The residue to notice first is a phenylalanine. It sits in a loop of the target, just after a helix that ends in leucine, and it gives a binder something greasy and aromatic to press against. Around it are a lysine, two glutamates and some small loop residues, so the site asks for both packing and charge matching. The target is the molybdopterin synthase sulfur carrier subunit from Chloroflexota, and the binder is a nanobody. Everything below is computed, not measured: models generate the interfaces, and the binding effects are predictions from scoring them.

Target: MPTLFIPIEMRKLTNGAKSIEVAGITLRDAVSELNGLFPGIQDEIFSGTRIRPGLAAVIDGEQTVEGPRAKLKINSEVHFLKPISGGC

Starting binder: QVQLVESGGGLVQAGGSLRLSCAASGFQSSDYYNRWYRQAPGKEREWVAAISGSGGDTYYADSVKGRFTISRDNAKNTVYLQMNSLKPEDTAVYYCNVLEIYKGGDEYTYWGQGTQVTVSA

This is the structural model for those sequences.
């Protein structure tokens, strides 16, 4: 099962959990499952059908350019990073 | 110790209904979450539904939304999956899952043994 690693700034939404295993086979499905556990977290990751501006999704060490359609392997590790505060 | 016991699986004709149960005990945290997963032969395990420990929020995979309902009986510590309008594509082993989160951010995941659901055409 893919593992979603929760950035520190979102951990109040996950009750402090640092990572969550999910079964989603795309980034969209994985985040939807995560939002099912922790309502509101999907809006911190997606804006509409895109990853939020100023947030990067890194799948197995590679930043995705496919956004929510990016496919996940059975043991994928996904990180959400804010490289520098964007402010806007 | 945590124990998860699934029941309610079986053989049903397409268009029929089944109700799965997951009796859970032994948790030390009040912050726990129940999930249902399923795995068909030759396919990867798939998320089906989730419910919070308080029972206030429910979520579903798009493939089952409108047909399946997850619910919780707090008096019995039992989570149910009501499956309506079943299709042959719903044939799988259904697994109960519990996510427990402690202070400090440690998380623990527990799996049931699974219950077989078979939907015939």
């Amino acid at each position: 099962m893919p593992t979603l690693f929760i950035p520190i700034e979102m951990r109040k939404l996950t009750n402090g959990a640092k990572s969550i295993e999910v079964a989603g086979i795309t980034l969209r499905d994985a985040v939807s499952e995560l939002n099912g556990l922790f309502p509101g977290i999907q809006d911190e990751i997606f804006s509409g059908t895109r990853i939020r501006p100023g947030l990067a999704a890194v799948i197995d060490g590679e930043q995705t350019v496919e956004g929510p359609r990016a496919k996940l392997k059975i043991n994928s590790e996904v990180h959400f990073l804010k490289p520098i505060s964007g402010g806007c | 110790q945590v124990q998860l016991v699934e029941s309610g699986g079986g053989l049903v004709q397409a268009g029929g209904s089944l109700r799965l149960s997951c009796a859970a005990s032994g948790f030390q945290s009040s912050d726990y979450y129940n999930r249902w997963y399923r795995q068909a032969p030759g396919k990867e395990r798939e998320w089906v539904a989730a419910i919070s420990g308080s029972g206030g929020d429910t979520y579903y995979a798009d493939s089952v939304k409108g047909r399946f309902t997850i619910s919780r009986d707090n008096a019995k510590n039992t989570v149910y999956l009501q499956m309506n309008s079943l299709k042959p594509e719903d044939t799988a082993v259904y697994y109960c899952n519990v996510l427990e989160i402690y202070k400090g951010g440690d998380e623990y995941t527990y799996w049931g043994q699974g219950t077989q659901v078979t939907v015939s055409a």

Numbering runs straight along each chain, so the nanobody numbers don't follow an antibody scheme. The phenylalanine is Phe38, the leucine is Leu37, the lysine is Lys18 and the glutamates are Glu21 and Glu33. In the starting model, the binder's Tyr33 (CDR1) and Ile101 (CDR3) both pack on Phe38. Each variant below is compared with the incumbent, the best design so far.

### R35N

Arg35 is in CDR1 of the binder. Its side chain hydrogen-bonds to the backbone of the target's Glu21, forms a salt bridge with Glu33 and packs on Leu37. The mutation puts a shorter, neutral asparagine there.

R35N in the binder, when compared with the incumbent, produces much looser predicted binding, so Arg35 stays. The model finds no pose it trusts, so there are no new contacts to read. Asparagine can't form the salt bridge with Glu33, which may be part of the cost.

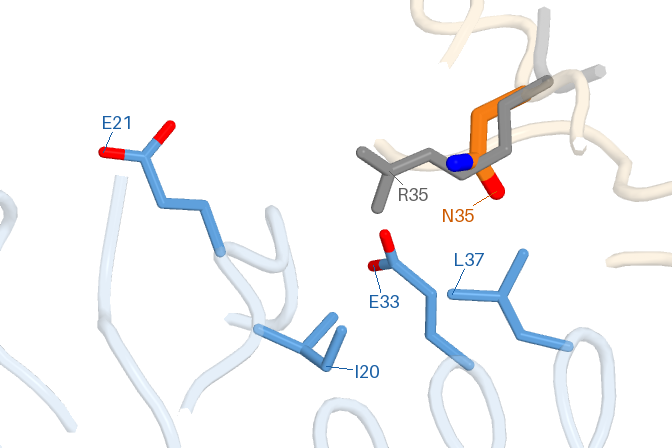
Close-up of R35N laid onto the earlier design's pose, with the old side chain in gray, the new one in orange and target residues Ile20, Glu21, Glu33 and Leu37 in blue. Here and below, any dashes link polar atoms that lie close in one sampled model; the discussion ignores those that don't recur across predictions.

### D31S + Y59V + G104Y

Asp31 (CDR1) only grazes the target's Asn15. Tyr59 (CDR2) packs on Gly36 and Pro39, and Gly104 (CDR3) sits at the edge of Lys18.

As for D31S + Y59V + G104Y, the binder ends up with predicted binding about as good as before, and the incumbent is unchanged. Ser31 and Tyr104 make the same marginal contacts as the residues they replace. Val59 still packs on Gly36 but no longer reaches Pro39, plausibly because it is smaller than tyrosine.

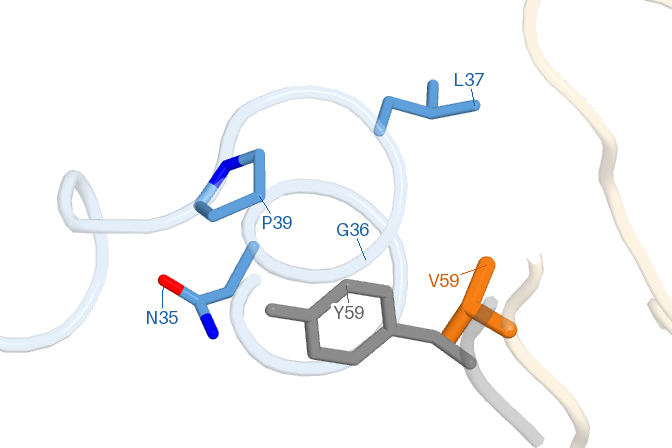
Close-up of Y59V with target residues Asn35, Gly36, Leu37 and Pro39.

### N34I + G104D + E107T

Asn34 (CDR1) has no steady contact with the target. Gly104 lies near Lys18, and Glu107 (CDR3) hydrogen-bonds to Ser19.

The N34I + G104D + E107T variant gains affinity, by prediction, and becomes the incumbent with all three mutations. Ile34 still touches nothing on the target. Asp104 hydrogen-bonds to Lys18 through its own backbone, while Thr107 packs on Ala17 and its side chain hydrogen-bonds to the backbone of Ser19. A negative charge beside Lys18 is a reasonable guess at a helpful feature, but the three mutations arrive together and can't be ranked.

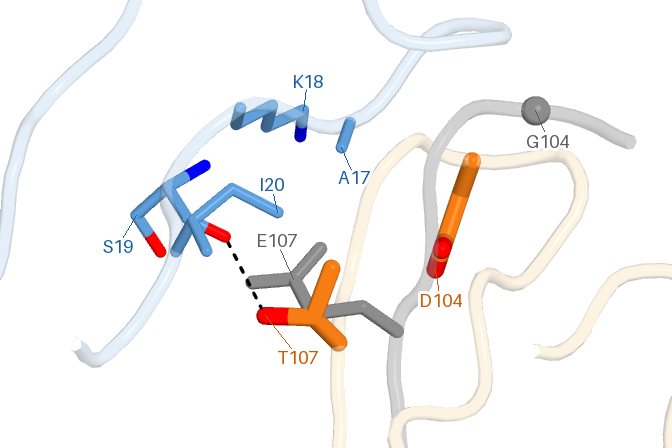
Close-up of E107T and G104D with target residues Ala17, Lys18, Ser19 and Ile20.

### D31N + G55N + T107E

In the new incumbent, Asp31 hydrogen-bonds to Asn15 and Gly55 (CDR2) touches nothing. Thr107 has the Ala17 and Ser19 contacts just described, and T107E returns that position to its starting residue.

Predicted binding to the target is what is examined for the D31N + G55N + T107E variant, and the result is a loss relative to the incumbent, which stays. Asn31 now hydrogen-bonds to the backbone of Asn15, and Asn55 is still idle. Glu107 packs on Ser19 but loses Ala17 and the hydrogen bond. That makes position 107 the likeliest source of the loss, though the other two mutations aren't cleared.

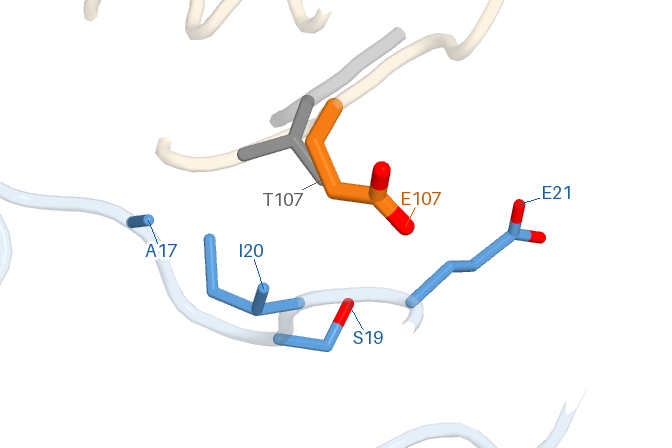
Close-up of T107E with target residues Ala17, Ser19, Ile20 and Glu21.

### Y33F + G105R + D106L

Tyr33 hydrogen-bonds to Asn15 and packs on Leu37 and Phe38. Gly105 (CDR3) shares a backbone-to-backbone hydrogen bond with Lys18, and its neighbor Asp106 brushes the same lysine.

Variant Y33F + G105R + D106L, scored against the target: a large predicted loss in affinity. The incumbent stays. No reliable pose comes out, so the new contacts are unknown. Adding an arginine and removing an aspartate near Lys18 both push the local charge in an unfavorable direction, which probably contributes.

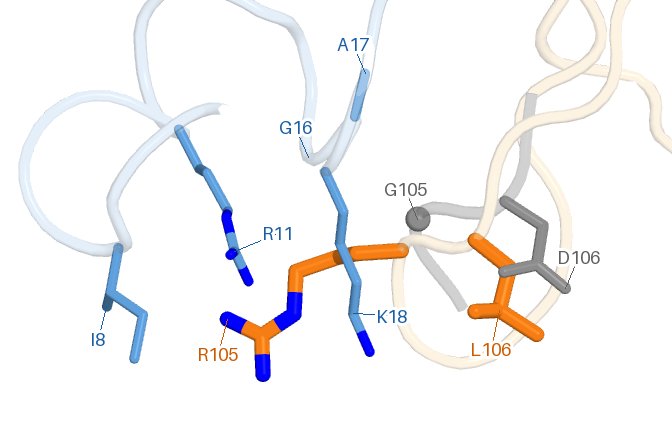
Close-up of G105R and D106L with target residues Ile8, Arg11, Gly16, Ala17 and Lys18.

### S52Y

Ser52 (CDR2) has no steady contact with the target. The mutation replaces it with a much larger aromatic residue.

S52Y in the binder, when compared with the incumbent, produces equivalent predicted binding and isn't carried forward. Tyr52 just reaches Asn15. Elsewhere, Tyr33 gains a hydrogen bond to the backbone of Leu37, while Trp47, a framework residue, stops packing on Gly36. These small shifts may simply offset each other.

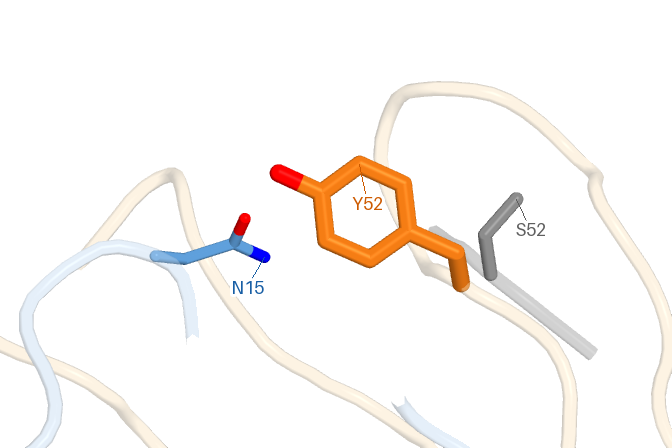
Close-up of S52Y with target residue Asn15.

### Y33L + I101M + T109K

Tyr33 has the Asn15, Leu37 and Phe38 contacts described above. Ile101 packs on Ala17 and Phe38, and Thr109, also in CDR3, skims Glu21.

As for Y33L + I101M + T109K, the binder ends up with far worse predicted binding, and the incumbent stays. The model can't place this variant with confidence. Leucine is greasy but has neither tyrosine's ring nor its hydroxyl, so it can't replace the hydrogen bond to Asn15. How much that matters next to the other two mutations is unresolved.

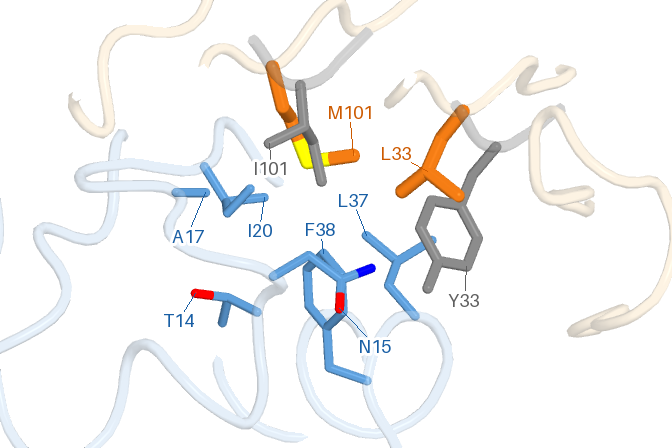
Close-up of I101M and Y33L with target residues Thr14, Asn15, Ala17, Ile20, Leu37 and Phe38.

### I101L + D106N + T107W

All three positions are in CDR3. Ile101 packs on Ala17 and Phe38, Asp106 sits at the edge of Lys18, and Thr107 packs on Ala17 and hydrogen-bonds to the backbone of Ser19.

The I101L + D106N + T107W variant loses affinity, by a wide margin in the prediction, and nothing is kept. Again there is no dependable pose. Tryptophan is far bulkier than threonine, so crowding at position 107 is a fair suspicion, but the trial can't separate it from the other changes.

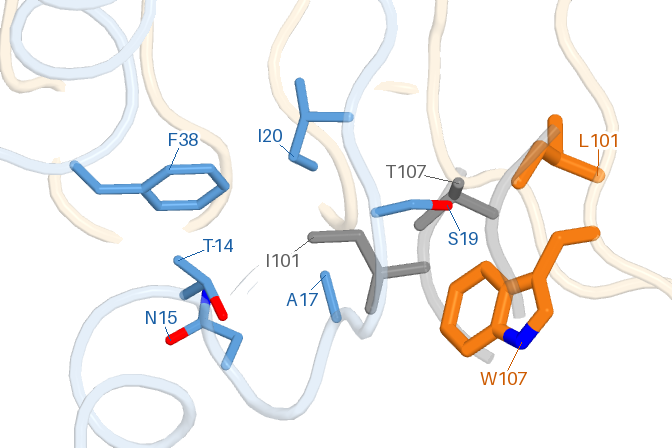
Close-up of T107W and I101L laid onto the earlier design's pose, with target residues Thr14, Asn15, Ala17, Ser19, Ile20 and Phe38.

### R35N, on the current incumbent

This is the first mutation again, now in a binder that carries Ile34, Asp104 and Thr107. Arg35 still hydrogen-bonds to the backbone of Glu21, pairs with Glu33 and packs on Leu37.

Predicted binding to the target is what is examined for the R35N variant, and the result is a gain over the incumbent, so Asn35 is carried forward. Oddly, the contacts get thinner. Asn35 only grazes Leu37, Tyr59 no longer packs on Gly36, and Ile101 no longer packs on Phe38. The contacts don't explain the gain. What the two tests do show is that the effect of this mutation depends on the residues around it.

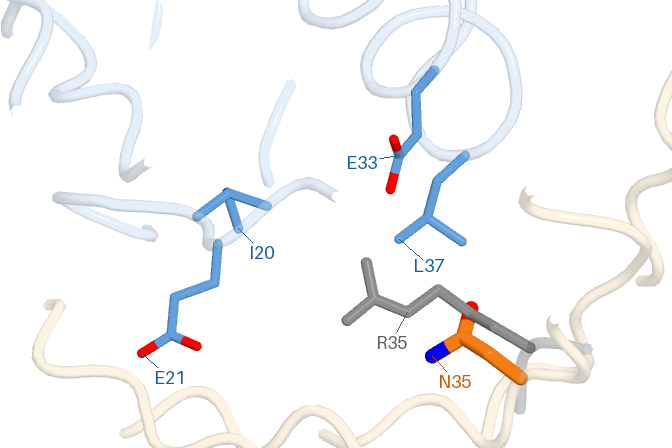
Close-up of R35N with target residues Ile20, Glu21, Glu33 and Leu37.

### Y33F + Y59D + I101L

Tyr33 still holds Asn15, Leu37 and Phe38. Tyr59 now packs on Leu37 and Pro39, and Ile101 packs on Ala17.

Variant Y33F + Y59D + I101L, scored against the target: a large predicted loss in affinity, with the incumbent unchanged. No trustworthy pose emerges. Aspartate is small and charged, a poor substitute for a tyrosine that packs on leucine and proline, so Y59D is one plausible contributor among three.

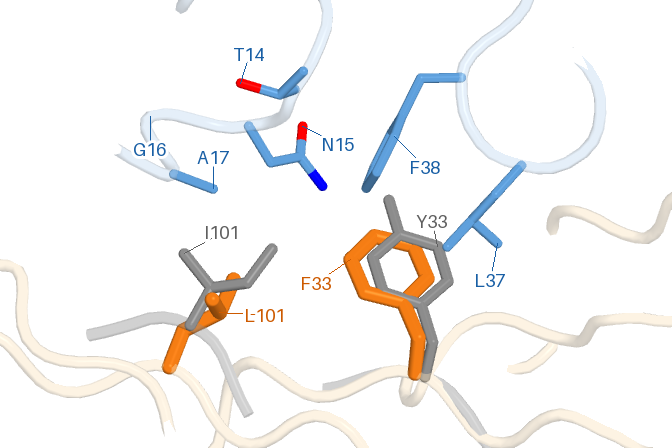
Close-up of Y33F and I101L laid onto the earlier design's pose, with target residues Thr14, Asn15, Gly16, Ala17, Leu37 and Phe38.

### S52Y, on the current incumbent

Ser52 remains out of contact with the target, and the same tyrosine is tried in the Asn35 background.

S52Y in the binder, when compared with the incumbent, again produces equivalent predicted binding and is not kept. Tyr52 grazes Asn15, Trp47 picks up packing on Leu37, and Tyr59 gives up its own. One aromatic residue seems to take over from another on the same leucine.

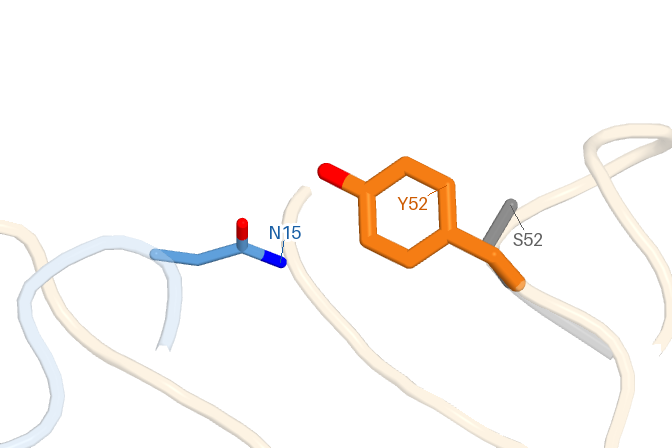
Close-up of S52Y with target residue Asn15.

### Y33H + I101R + T107P

Tyr33 contacts Asn15, Leu37 and Phe38, and Ile101 packs on Ala17. Thr107 packs there too and hydrogen-bonds to the backbone of Ser19.

As for Y33H + I101R + T107P, the binder ends up with far worse predicted binding, and the incumbent stays. The model offers no pose worth reading. Proline has no hydroxyl, so it can't replace threonine's side-chain hydrogen bond, but the blame can't be divided among the three.

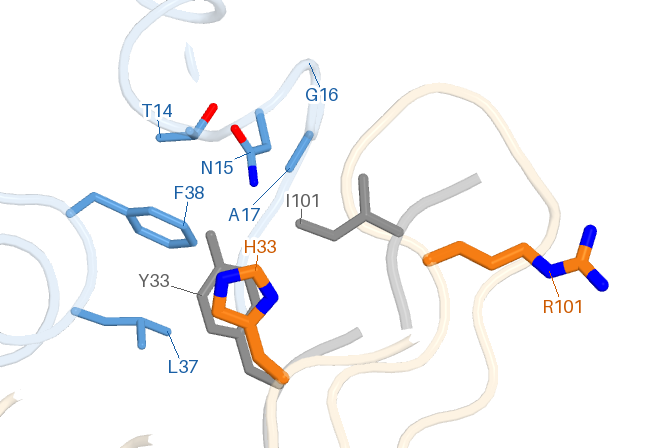
Close-up of Y33H and I101R laid onto the earlier design's pose, with target residues Thr14, Asn15, Gly16, Ala17, Leu37 and Phe38.

### Y33R + Y59S + D106E

Tyr33 is as before, Tyr59 packs on Leu37 and Pro39, and Asp106 now forms a salt bridge with Lys18.

The Y33R + Y59S + D106E variant loses affinity heavily in the prediction and is dropped. This time the contacts are visible. Arg33 packs on Leu37 and hydrogen-bonds to its backbone, but loses Asn15 and Phe38. Ser59 trades its packing for a hydrogen bond to the backbone of Gly36, and Glu106 merely skims Lys18. Leu99 and Ile101 do gain packing on Phe38. Losing two aromatic side chains at a greasy patch is a likely part of the cost.

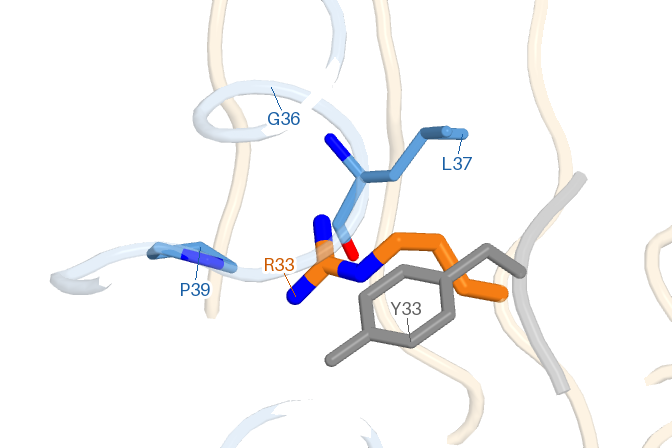
Close-up of Y33R, with the old binder laid onto the new pose and target residues Gly36, Leu37 and Pro39.

### D106S + T107R + Y108K

Asp106 has its salt bridge with Lys18, and Thr107 has its contacts with Ala17 and Ser19. Tyr108, next along CDR3, makes no steady contact.

Predicted binding to the target is what is examined for the D106S + T107R + Y108K variant, and the result is a large loss relative to the incumbent, which stays. No confident placement results. One negative charge goes and two positive ones arrive in a loop that faces Lys18, so repulsion is a sensible inference.

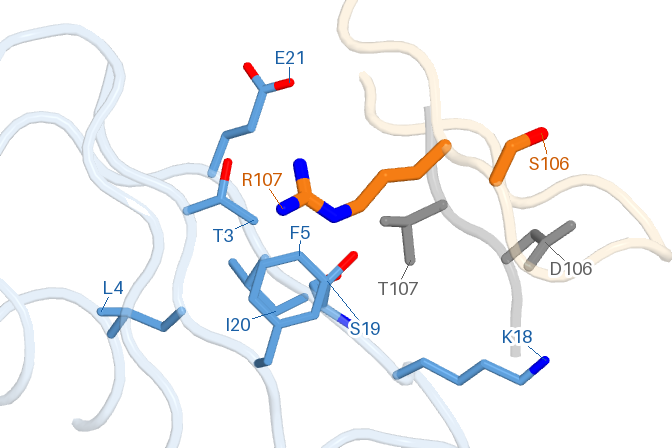
Close-up of T107R and D106S laid onto the earlier design's pose, with target residues Thr3, Leu4, Phe5, Lys18, Ser19, Ile20 and Glu21.

### D31N + S52Y + L99K

Asp31 and Ser52 have no steady contact in this incumbent. Leu99 (CDR3) packs on Ile20.

Variant D31N + S52Y + L99K, scored against the target: a predicted gain in affinity. All three mutations are carried forward. Asn31 hydrogen-bonds to the backbone of Asn15, and Tyr52 grazes that residue. Lys99 packs on Ile20 and Leu37, and its side chain hydrogen-bonds to the backbone of Glu21. Trp47 gains Leu37 as Tyr59 loses it. S52Y alone is neutral in this same background, so the gain more likely comes from D31N, L99K or the combination.

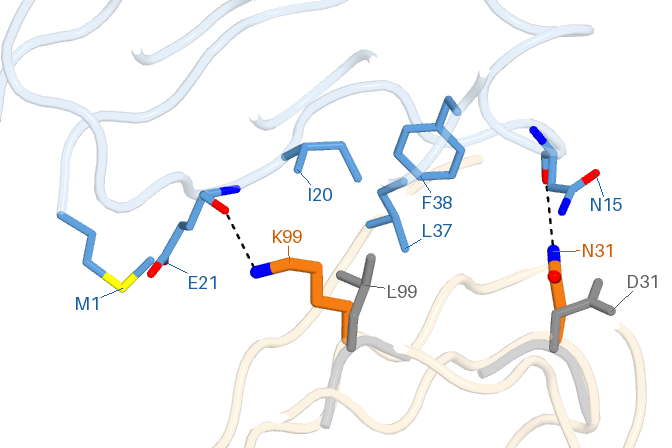
Close-up of L99K and D31N with target residues Met1, Asn15, Ile20, Glu21, Leu37 and Phe38.

### K103S

Lys103 is in CDR3 but has no steady contact with the target.

K103S in the binder, when compared with the incumbent, produces equivalent predicted binding, so Lys103 stays. Ser103 makes no steady contact either, which fits the flat result.

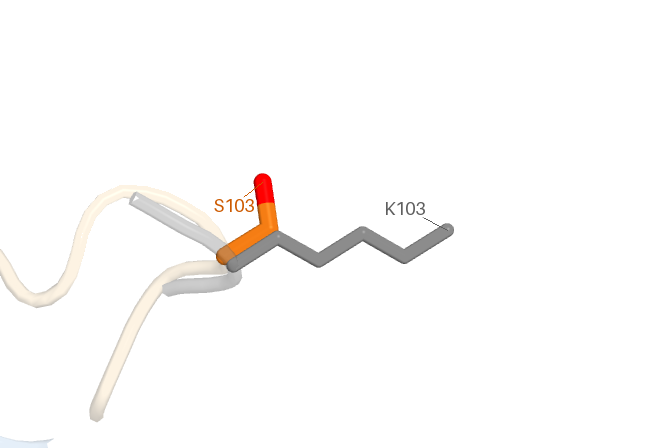
Close-up of K103S, with no target residue close enough to be drawn.

### The best design

The overall best is therefore the incumbent from D31N + S52Y + L99K. Relative to the start it carries D31N, N34I, R35N, S52Y, L99K, G104D and E107T. Its predicted binding is far better than the starting design's, though the model is only moderately confident in the interface.

Final binder: QVQLVESGGGLVQAGGSLRLSCAASGFQSSNYYINWYRQAPGKEREWVAAIYGSGGDTYYADSVKGRFTISRDNAKNTVYLQMNSLKPEDTAVYYCNVKEIYKDGDTYTYWGQGTQVTVSA

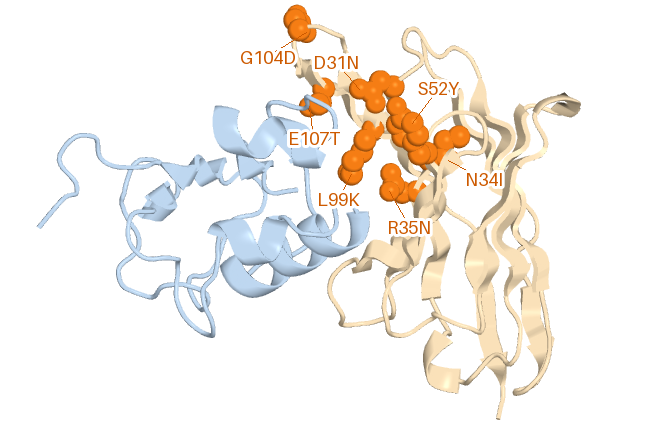
The whole final complex, with the target in pale blue, the binder in pale orange and the side chains that differ from the start as orange spheres.

### What this target wants from a binder

The predictions favor an aromatic residue with a hydroxyl at position 33: tyrosine reaches Asn15, Leu37 and Phe38 together. Phenylalanine, leucine, histidine and arginine all appear there in variants that fall far behind, though never alone.

Near Lys18, they favor aspartate at 106 and tolerate it at 104, with glycine kept at 105. Extra positive charge in this stretch is best avoided. At 107, a small residue that can hydrogen-bond, such as threonine, looks better than glutamate, tryptophan, proline or arginine. At 101, isoleucine is the safe choice. These readings all come from combined mutations, so treat them as strong hints.

Lysine at 99 looks promising beside Ile20 and Glu21. Position 59 accepts valine in one early combination, but aspartate and serine appear only in poor ones. Positions 52 and 103 look neutral when tested alone. Position 35 is the caution: asparagine there is predicted to hurt one background and help another, so retest it whenever its neighbors change.